# Side-chain replacements in a nanobody designed against an L,D-TPase domain protein

The target was an L,D-TPase catalytic domain-containing protein from Verrucomicrobiota.

Target sequence: MRNFKFLEDLARYNPHAKTLLHINIGEQKLYVIDVPSQKSEQEYTISTSENEPSYEEGSNGTPMGWFEISEKIGAEAPSGMVFKGRKATGKCFWEYPKEEQSSDFVTTRILRLNGLEAGVNDNTLSRYVYIHGTNHENDIGIPKSHGCIRMLNKDVIELFDFTPVKTMLYIER

Starting nanobody, numbered sequentially: DVQLQESGGGLVQAGGSLRLSCAASGSIFSFIAVGWWRQAPGKEREFVARIYSSGRTLLADSVKGRFTISIDSAENTLALQMNRLKPEDTAVYYCFADDRGDYWGQGTQVTVSS

Folding the sequences together gives this model.
């Protein structure tokens, strides 16, 4: 059984939480934890920032600590739908010219992160840090993003459907 | 191109059971998710149940505890077991697959008499 020491602090942020998302940057994994049993019920491979974790605007580092899911965008969009400025473009990534596909698109679903640690990560929402899909699925498992948490498109659809707003999230090294 | 064909609809008394099946032209395990939607006359199509490639299932609140969604790997079919049926369950039931686009079956009528 995994030891989730951070669960001791969860009640400080949400004493009624039944589900916790846990991101381990070193493992490049996202775990879905059932709080009453303290067991991981699902895991996904992810891609976080290629840069060191950071709380700073412009660092392109993935922030750490305690968050909640504040907003969900892209319900029922087809897999591969490209988002720009948090709005569906109406095109899936394969409909773009090949040279544009070298850019990392935000695809499929967006779950926005809101930092809960005052003075530490509470700028995360304004930094536009998301959990989202990508057209660069071959990079999943490798830290290659510019701050966001990227997932396989099929995985982010499932996570999205089972993750209500205000779900707690903990990110650590 | 994905082809979906429902079967198993019919007339049943309230409290009864029906099992719907959906056959797919390709491997049902290759889809991101497969599931069931329904549409009663004069109403919008509504979600019933979905099963993901991981094996996780999601059911609408109105059918939780009464309906079960599953995949029969030997038959390459999606199934919806419907128990304790109510007149409110009367609808056309559509098989649905998400595979880089939305694919729908033709629908099968389920009628629950009081």
């Amino acid at each position: 059984m995994r030891n989730f020491k951070f669960l001791e602090d969860l009640a400080r942020y949400n004493p009624h939480a039944k589900t916790l998302l846990h991101i381990n940057i070193g493992e490049q994994k996202l775990y879905v934890i059932d709080v009453p049993s303290q067991k991981s019920e699902q895991e996904y491979t992810i891609s976080t920032s290629e840069n060191e974790p950071s709380y700073e605007e412009g660092s392109n580092g993935t922030p750490m600590g305690w968050f909640e899911i504040s907003e969900k965008i892209g319900a029922e969009a087809p897999s591969g739908m490209v988002f720009k400025g948090r709005k569906a473009t109406g095109k899936c990534f394969w409909e773009y010219p090949k040279e544009e596909q070298s850019s990392d698109f935000v695809t499929t679903r967006i779950l926005r992160l809101n930092g809960l640690e005052a003075g530490v990560n509470d700028n995360t929402l304004s930094r536009y840090v998301y959990i989202h899909g990508t057209n660069h699925e071959n990079d999943i498992g490798i830290p290659k993003s510019h701050g966001c948490i990227r997932m396989l498109n099929k995985d982010v659809i499932e996570l999205f459907d089972f993750t209500p707003v205000k779900t707690m999230l903990y990110i650590e090294r | 191109d994905v082809q979906l064909q429902e079967s198993g609809g019919g007339l049943v008394q309230a409290g009864g059971s029906l099992r719907l099946s959906c056959a797919a032209s390709g491997s049902i395990f290759s889809f991101i998710a497969v599931g069931w939607w329904r549409q009663a006359p004069g109403k919008e199509r509504e979600f019933v149940a979905r099963i993901y490639s991981s094996g996780r299932t999601l059911l609408a609140d109105s059918v939780k505890g009464r309906f079960t969604i599953s995949i029969d790997s030997a038959e390459n079919t999606l199934a919806l077991q419907m128990n304790r049926l109510k007149p409110e369950d009367t609808a056309v039931y559509y098989c649905f697959a998400d595979d880089r686009g939305d694919y729908w079956g033709q629908g099968t009528q389920v009628t629950v008499s009081s």

All structures and effects on binding were computational predictions, and none was measured.

## S54R

Predicted affinity decreased with S54R in CDR2. The binder's Ser54 had hydrogen-bonded to target Glu158. Arginine instead formed a salt bridge with target Asp155 but lay near the like-charged Lys154, and the exchange was apparently unfavorable.

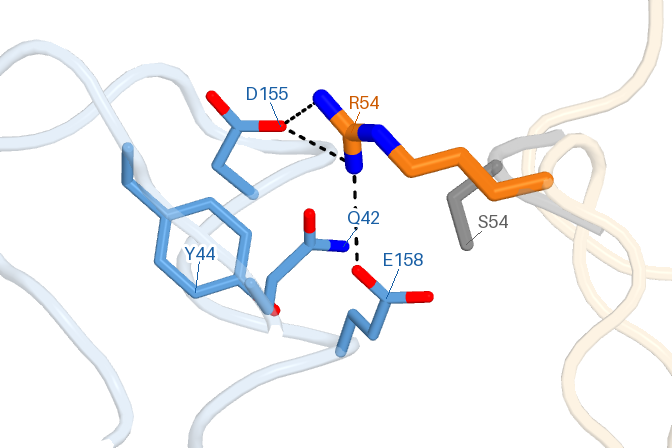
S54R near target Gln42, Tyr44, Asp155 and Glu158, with the old side chain gray, the new one orange and target residues blue. Here and below, any dashes link polar atoms that lie close in one sampled model; the text goes by what most predictions agree on, which may be fewer bonds.

## R100I

The CDR3 mutant R100I was expected to be a much weaker binder. Arg100 had rested against target Trp94, and with isoleucine the complex could not be modelled reliably. A short, branched side chain may be a poor substitute for a long cation beside an aromatic ring.

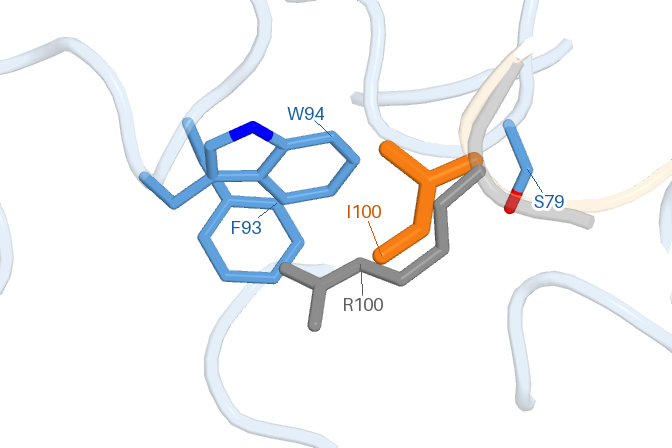
R100I overlaid on the earlier pose, with target Ser79, Phe93 and Trp94.

## S54N

S54N sharply decreased predicted affinity and left the binding mode uncertain. Although asparagine can also donate hydrogen bonds, both larger residues had fared worse than serine, suggesting that the contact with target Glu158 suited a small hydroxyl group.

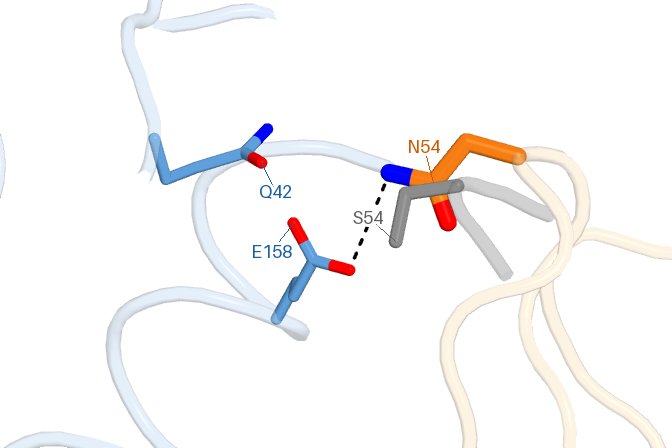
S54N beside target Gln42 and Glu158.

## S53Y

With S53Y in CDR2, predicted affinity was essentially unchanged. Serine had only grazed target Lys154, whereas tyrosine packed against it and hydrogen-bonded to Asp155. The added contacts brought no evident benefit, and the starting design remained the current lead.

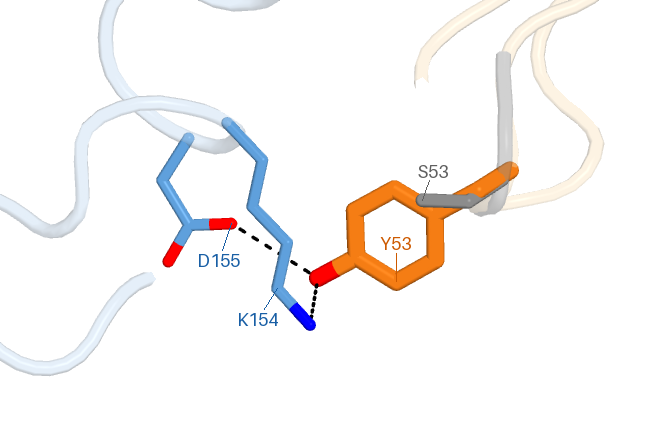
S53Y with target Lys154 and Asp155.

## T57R

T57R, also in CDR2, increased predicted affinity and became the current lead. Both threonine and arginine made only marginal contact with target Phe162, but the binder's Tyr52 gained packing against target Ile157. The benefit may have been indirect, through loop conformation or a charge better matched to this acidic surface.

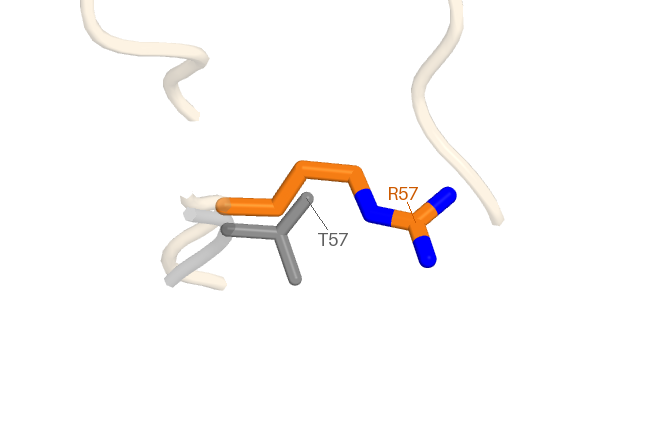
T57R, with no target residue near enough to show.

## D98G

Adding D98G in CDR3 gave a mutant expected to bind more weakly. Aspartate had lightly touched target Ser79 and Ile157; glycine kept no stable contact, and the nanobody shifted. Its Asp99 gained a salt bridge to target Arg109 and packing against Ile157. However, binder Trp37 and Arg50 lost target Glu76, and Tyr52 lost Ile157. Asp98 may therefore have helped position the loop.

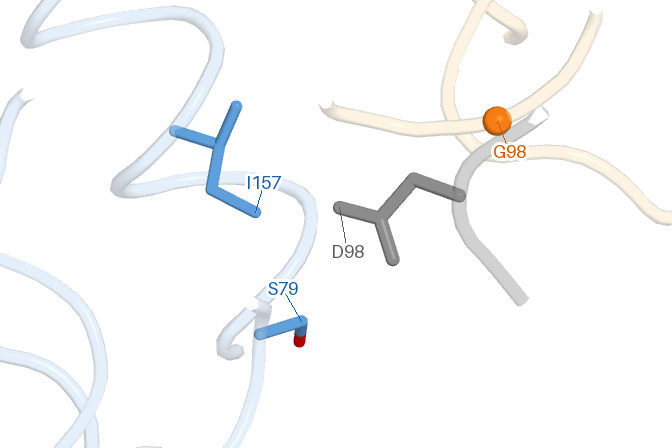
D98G near target Ser79 and Ile157.

## Y52F

Predicted affinity fell steeply with Y52F in CDR2. Tyr52 had lain against target Ile157, Glu158, Asp161 and Phe162 and hydrogen-bonded to Asp161. Phenylalanine lacks only the hydroxyl, yet no dependable complex emerged, pointing to that hydrogen bond as an anchor.

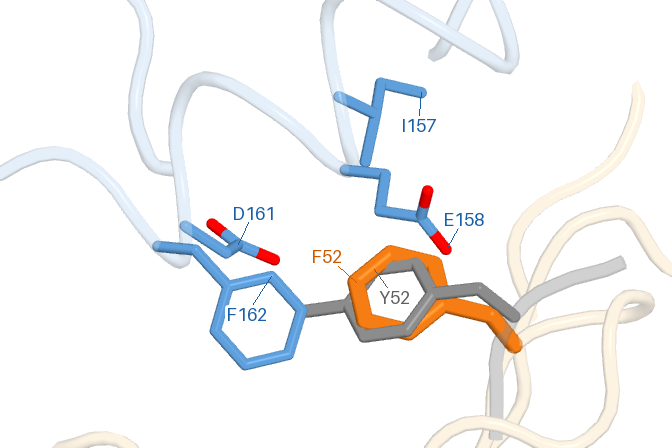
Y52F among target Ile157, Glu158, Asp161 and Phe162.

## R50W and R100E

The double mutant R50W/R100E was expected to be a far weaker binder, and its placement was unresolved. Arg50 in CDR2 had formed salt bridges with target Glu76 and Asp161, which tryptophan cannot make, while glutamate reversed the CDR3 charge beside target Trp94. Either replacement could have been responsible.

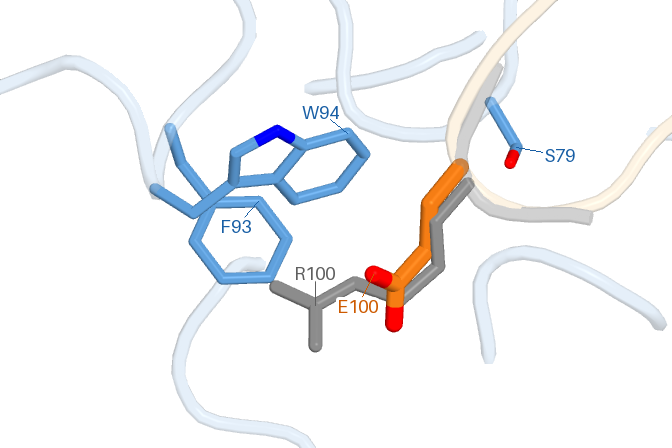
R100E overlaid on the earlier pose, with target Ser79, Phe93 and Trp94.

## R56E

R56E in CDR2 greatly decreased predicted affinity. Arg56 had packed against target Glu158 and Phe162, and the mutant had no well-defined position on the target. An acidic side chain beside Glu158 was plausibly repelled.

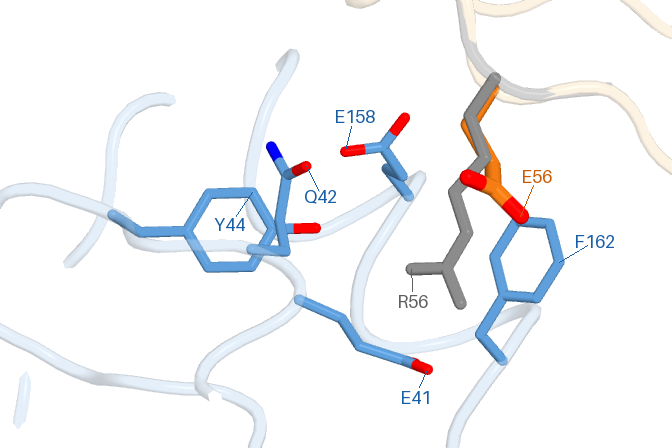
R56E overlaid on the earlier pose, with target Glu41, Gln42, Tyr44, Glu158 and Phe162.

## S53K

A large decrease in predicted affinity followed S53K, which yielded no trustworthy model of the complex. Since this binder position had tolerated tyrosine, bulk alone was an unlikely cause. Repulsion from nearby target Lys154 was more plausible.

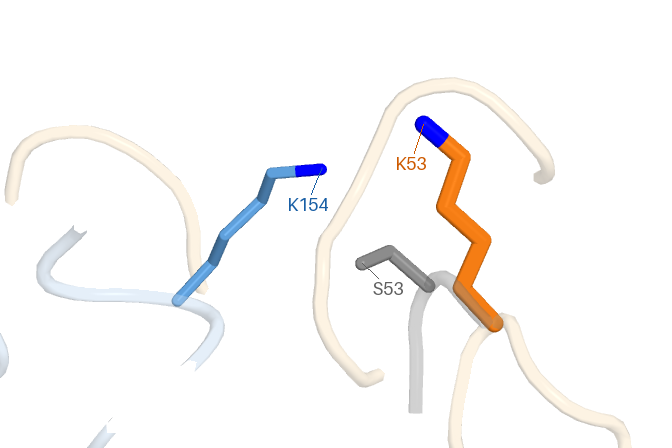
S53K beside target Lys154.

## R56W

R56W was expected to be a much weaker binder, again with an uncertain binding mode. Tryptophan offered a large packing surface but lacked the flexibility and positive charge that probably suited arginine to target Glu158 and Phe162.

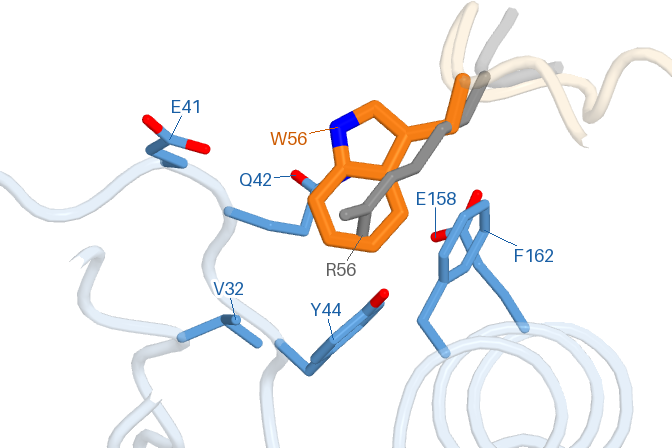
R56W with target Val32, Glu41, Gln42, Tyr44, Glu158 and Phe162.

## S53A and R57E

Together, S53A and R57E decreased predicted affinity. Alanine gave up the faint contact with target Lys154, while glutamate still just brushed Phe162. Binder Tyr52 and Asp102 lost their packing against target Ile157 and Pro78, respectively. The charge reversal may have undone the benefit of T57R, but the two effects were not separated.

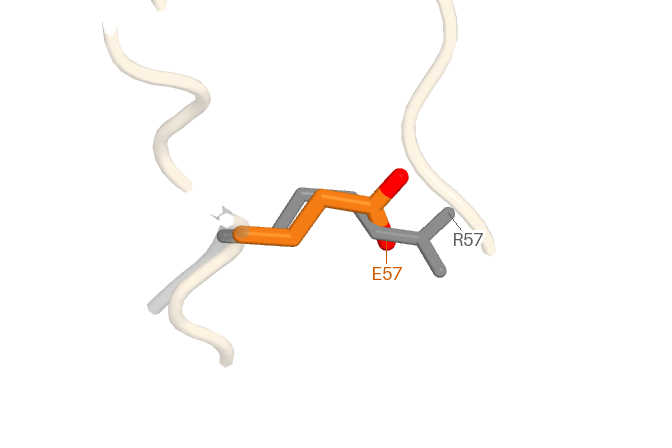
R57E, with no target residue within drawing range.

## A33S

Predicted affinity increased with A33S in CDR1, and this mutant, retaining T57R, became the current lead. Neither alanine nor serine contacted the target consistently. The binder's Arg50 lost its salt bridge to target Glu76 and approached the like-charged Arg109, and Tyr52 no longer packed against target Ile157. These contacts did not explain the gain.

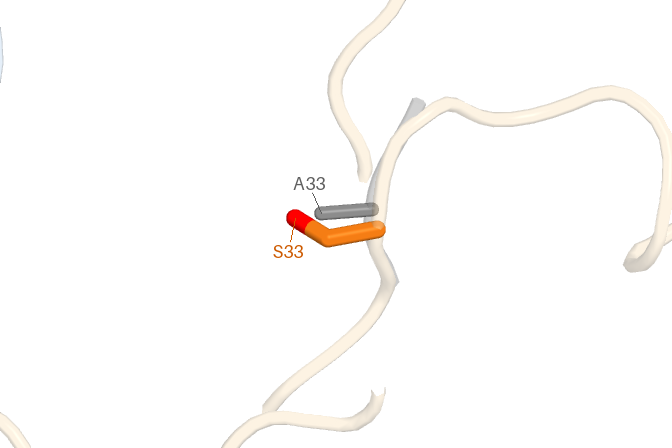
A33S, with no target residue close enough to appear.

## R56H

The R56H mutant was expected to be a weaker binder. Histidine hydrogen-bonded to target Gln42 and Glu158 and packed against Gln42, but lost arginine's packing against Glu158 and Phe162. It was less damaging than glutamate or tryptophan had been in the previous lead, yet all three results suggested a preference for a long, positive side chain.

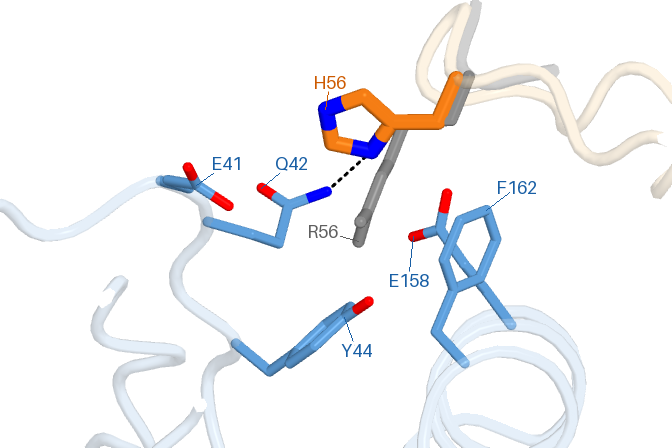
R56H with target Glu41, Gln42, Tyr44, Glu158 and Phe162.

## D99H

D99H in CDR3 left predicted affinity about level and was not retained. Aspartate had only skimmed target Ser79, and histidine made no lasting contact. Binder Tyr52 regained target Ile157, so that contact alone did not appear decisive.

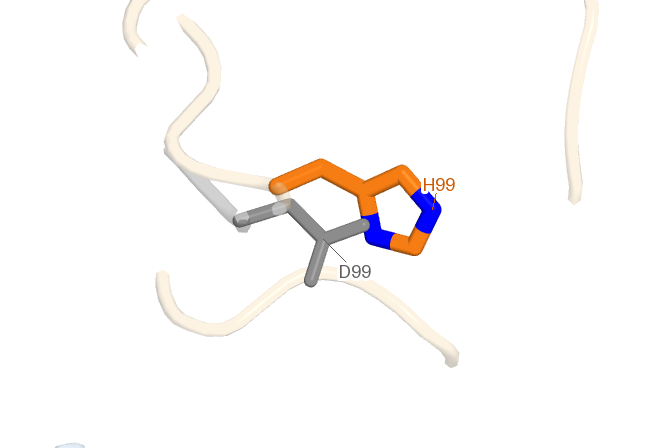
D99H, with no target residue near enough to draw.

## L58H

Predicted affinity decreased with L58H in CDR2. Histidine packed against target Asp161 and Phe162 just as leucine had, so the contacts offered no direct explanation. A nonpolar side chain may simply have suited the phenylalanine ring better.

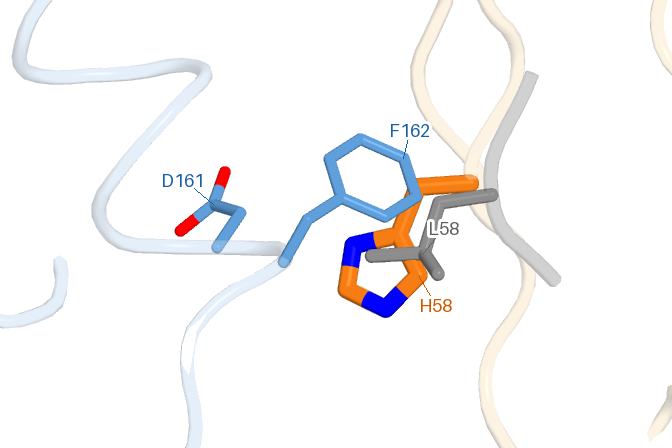
L58H against target Asp161 and Phe162.

## D99N and D102N

The CDR3 pair D99N/D102N was expected to give a stronger binder, and this mutant became the current lead. Asn99 had no persistent target contact. Where Asp102 had only just reached target Glu76 and Pro78, Asn102 hydrogen-bonded to the Glu76 backbone and packed against Pro78. Binder Asp98 gained hydrogen bonds to the side chain and backbone of target Ser79, and Tyr52 regained target Ile157. Removing negative charge may have let CDR3 settle near Glu76, although neither replacement was tested alone.

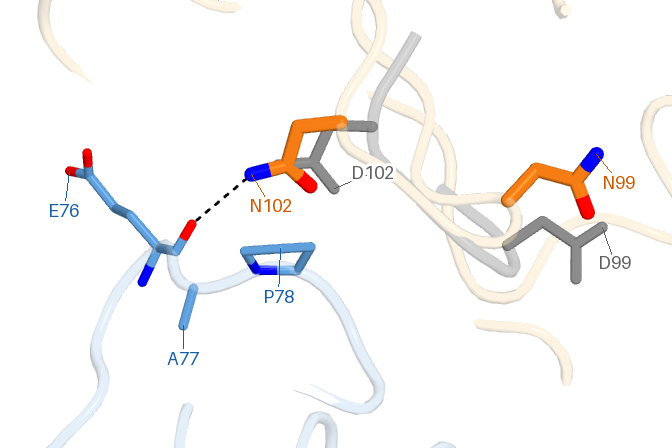
D102N and D99N, with target Glu76, Ala77 and Pro78.

## D98Y

D98Y markedly decreased predicted affinity. In place of aspartate's hydrogen bonds to target Ser79, tyrosine bonded to Arg109 and the backbones of Ala77 and Ser79, and packed against Ala77, Pro78, Ser79 and Ile157. Binder Ile32 gained target Ile157, and Arg50 moved clear of target Arg109. However, binder Tyr52 and Asn102 lost target Ile157 and Pro78, respectively. The bulky ring may have disturbed its neighbors' fit.

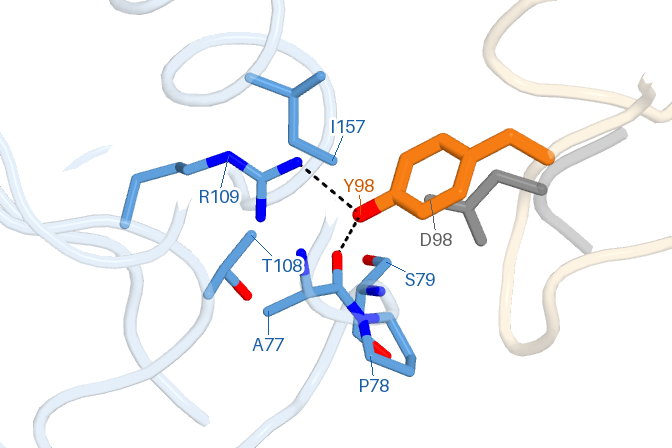
D98Y among target Ala77, Pro78, Ser79, Thr108, Arg109 and Ile157.

## Final design and target preferences

The best design carried A33S, T57R, D99N and D102N. Its predicted affinity was far higher than that of the starting nanobody, and its interface was modelled with confidence.

Final sequence: DVQLQESGGGLVQAGGSLRLSCAASGSIFSFISVGWWRQAPGKEREFVARIYSSGRRLLADSVKGRFTISIDSAENTLALQMNRLKPEDTAVYYCFADNRGNYWGQGTQVTVSS

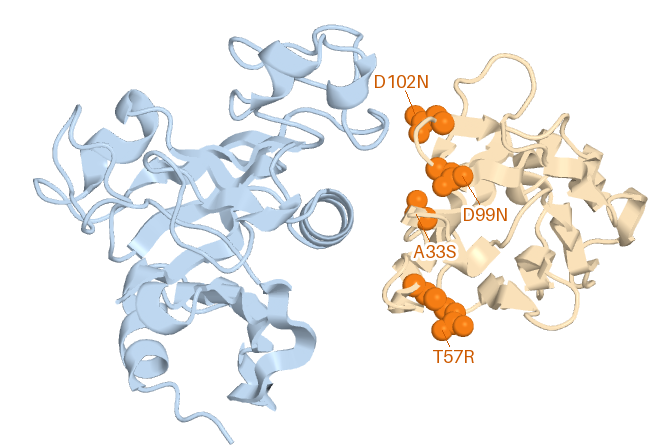
The final complex, with the target pale blue, the binder pale orange and side chains that differ from the start as orange spheres.

Against the target's helical surface from Lys154 to Phe162, the predictions favored the original CDR2 contacts. These were a tyrosine at binder position 52 to hydrogen-bond with Asp161, a small serine at 54 for Glu158, an arginine at 56 across Glu158 and Phe162, and a nonpolar leucine at 58 against Phe162. Binder Arg50 also kept its salt bridge to target Asp161, and binder Ile32 packed against target Lys154.

In CDR3, they favored Arg100 against target Trp94, Asp98 bonded to target Ser79, and the neutral pair Asn99 and Asn102, the latter meeting target Glu76 and Pro78 alongside framework Trp37 on Glu76. The binder's Ser33 and Arg57 were favored despite little or no direct contact.

The predictions argued against lysine at binder position 53, acidic or aromatic residues at 56, larger residues at 54, loss of the Tyr52 hydroxyl, and glycine or tyrosine at 98. Extra contacts alone were not a reliable guide to higher predicted affinity.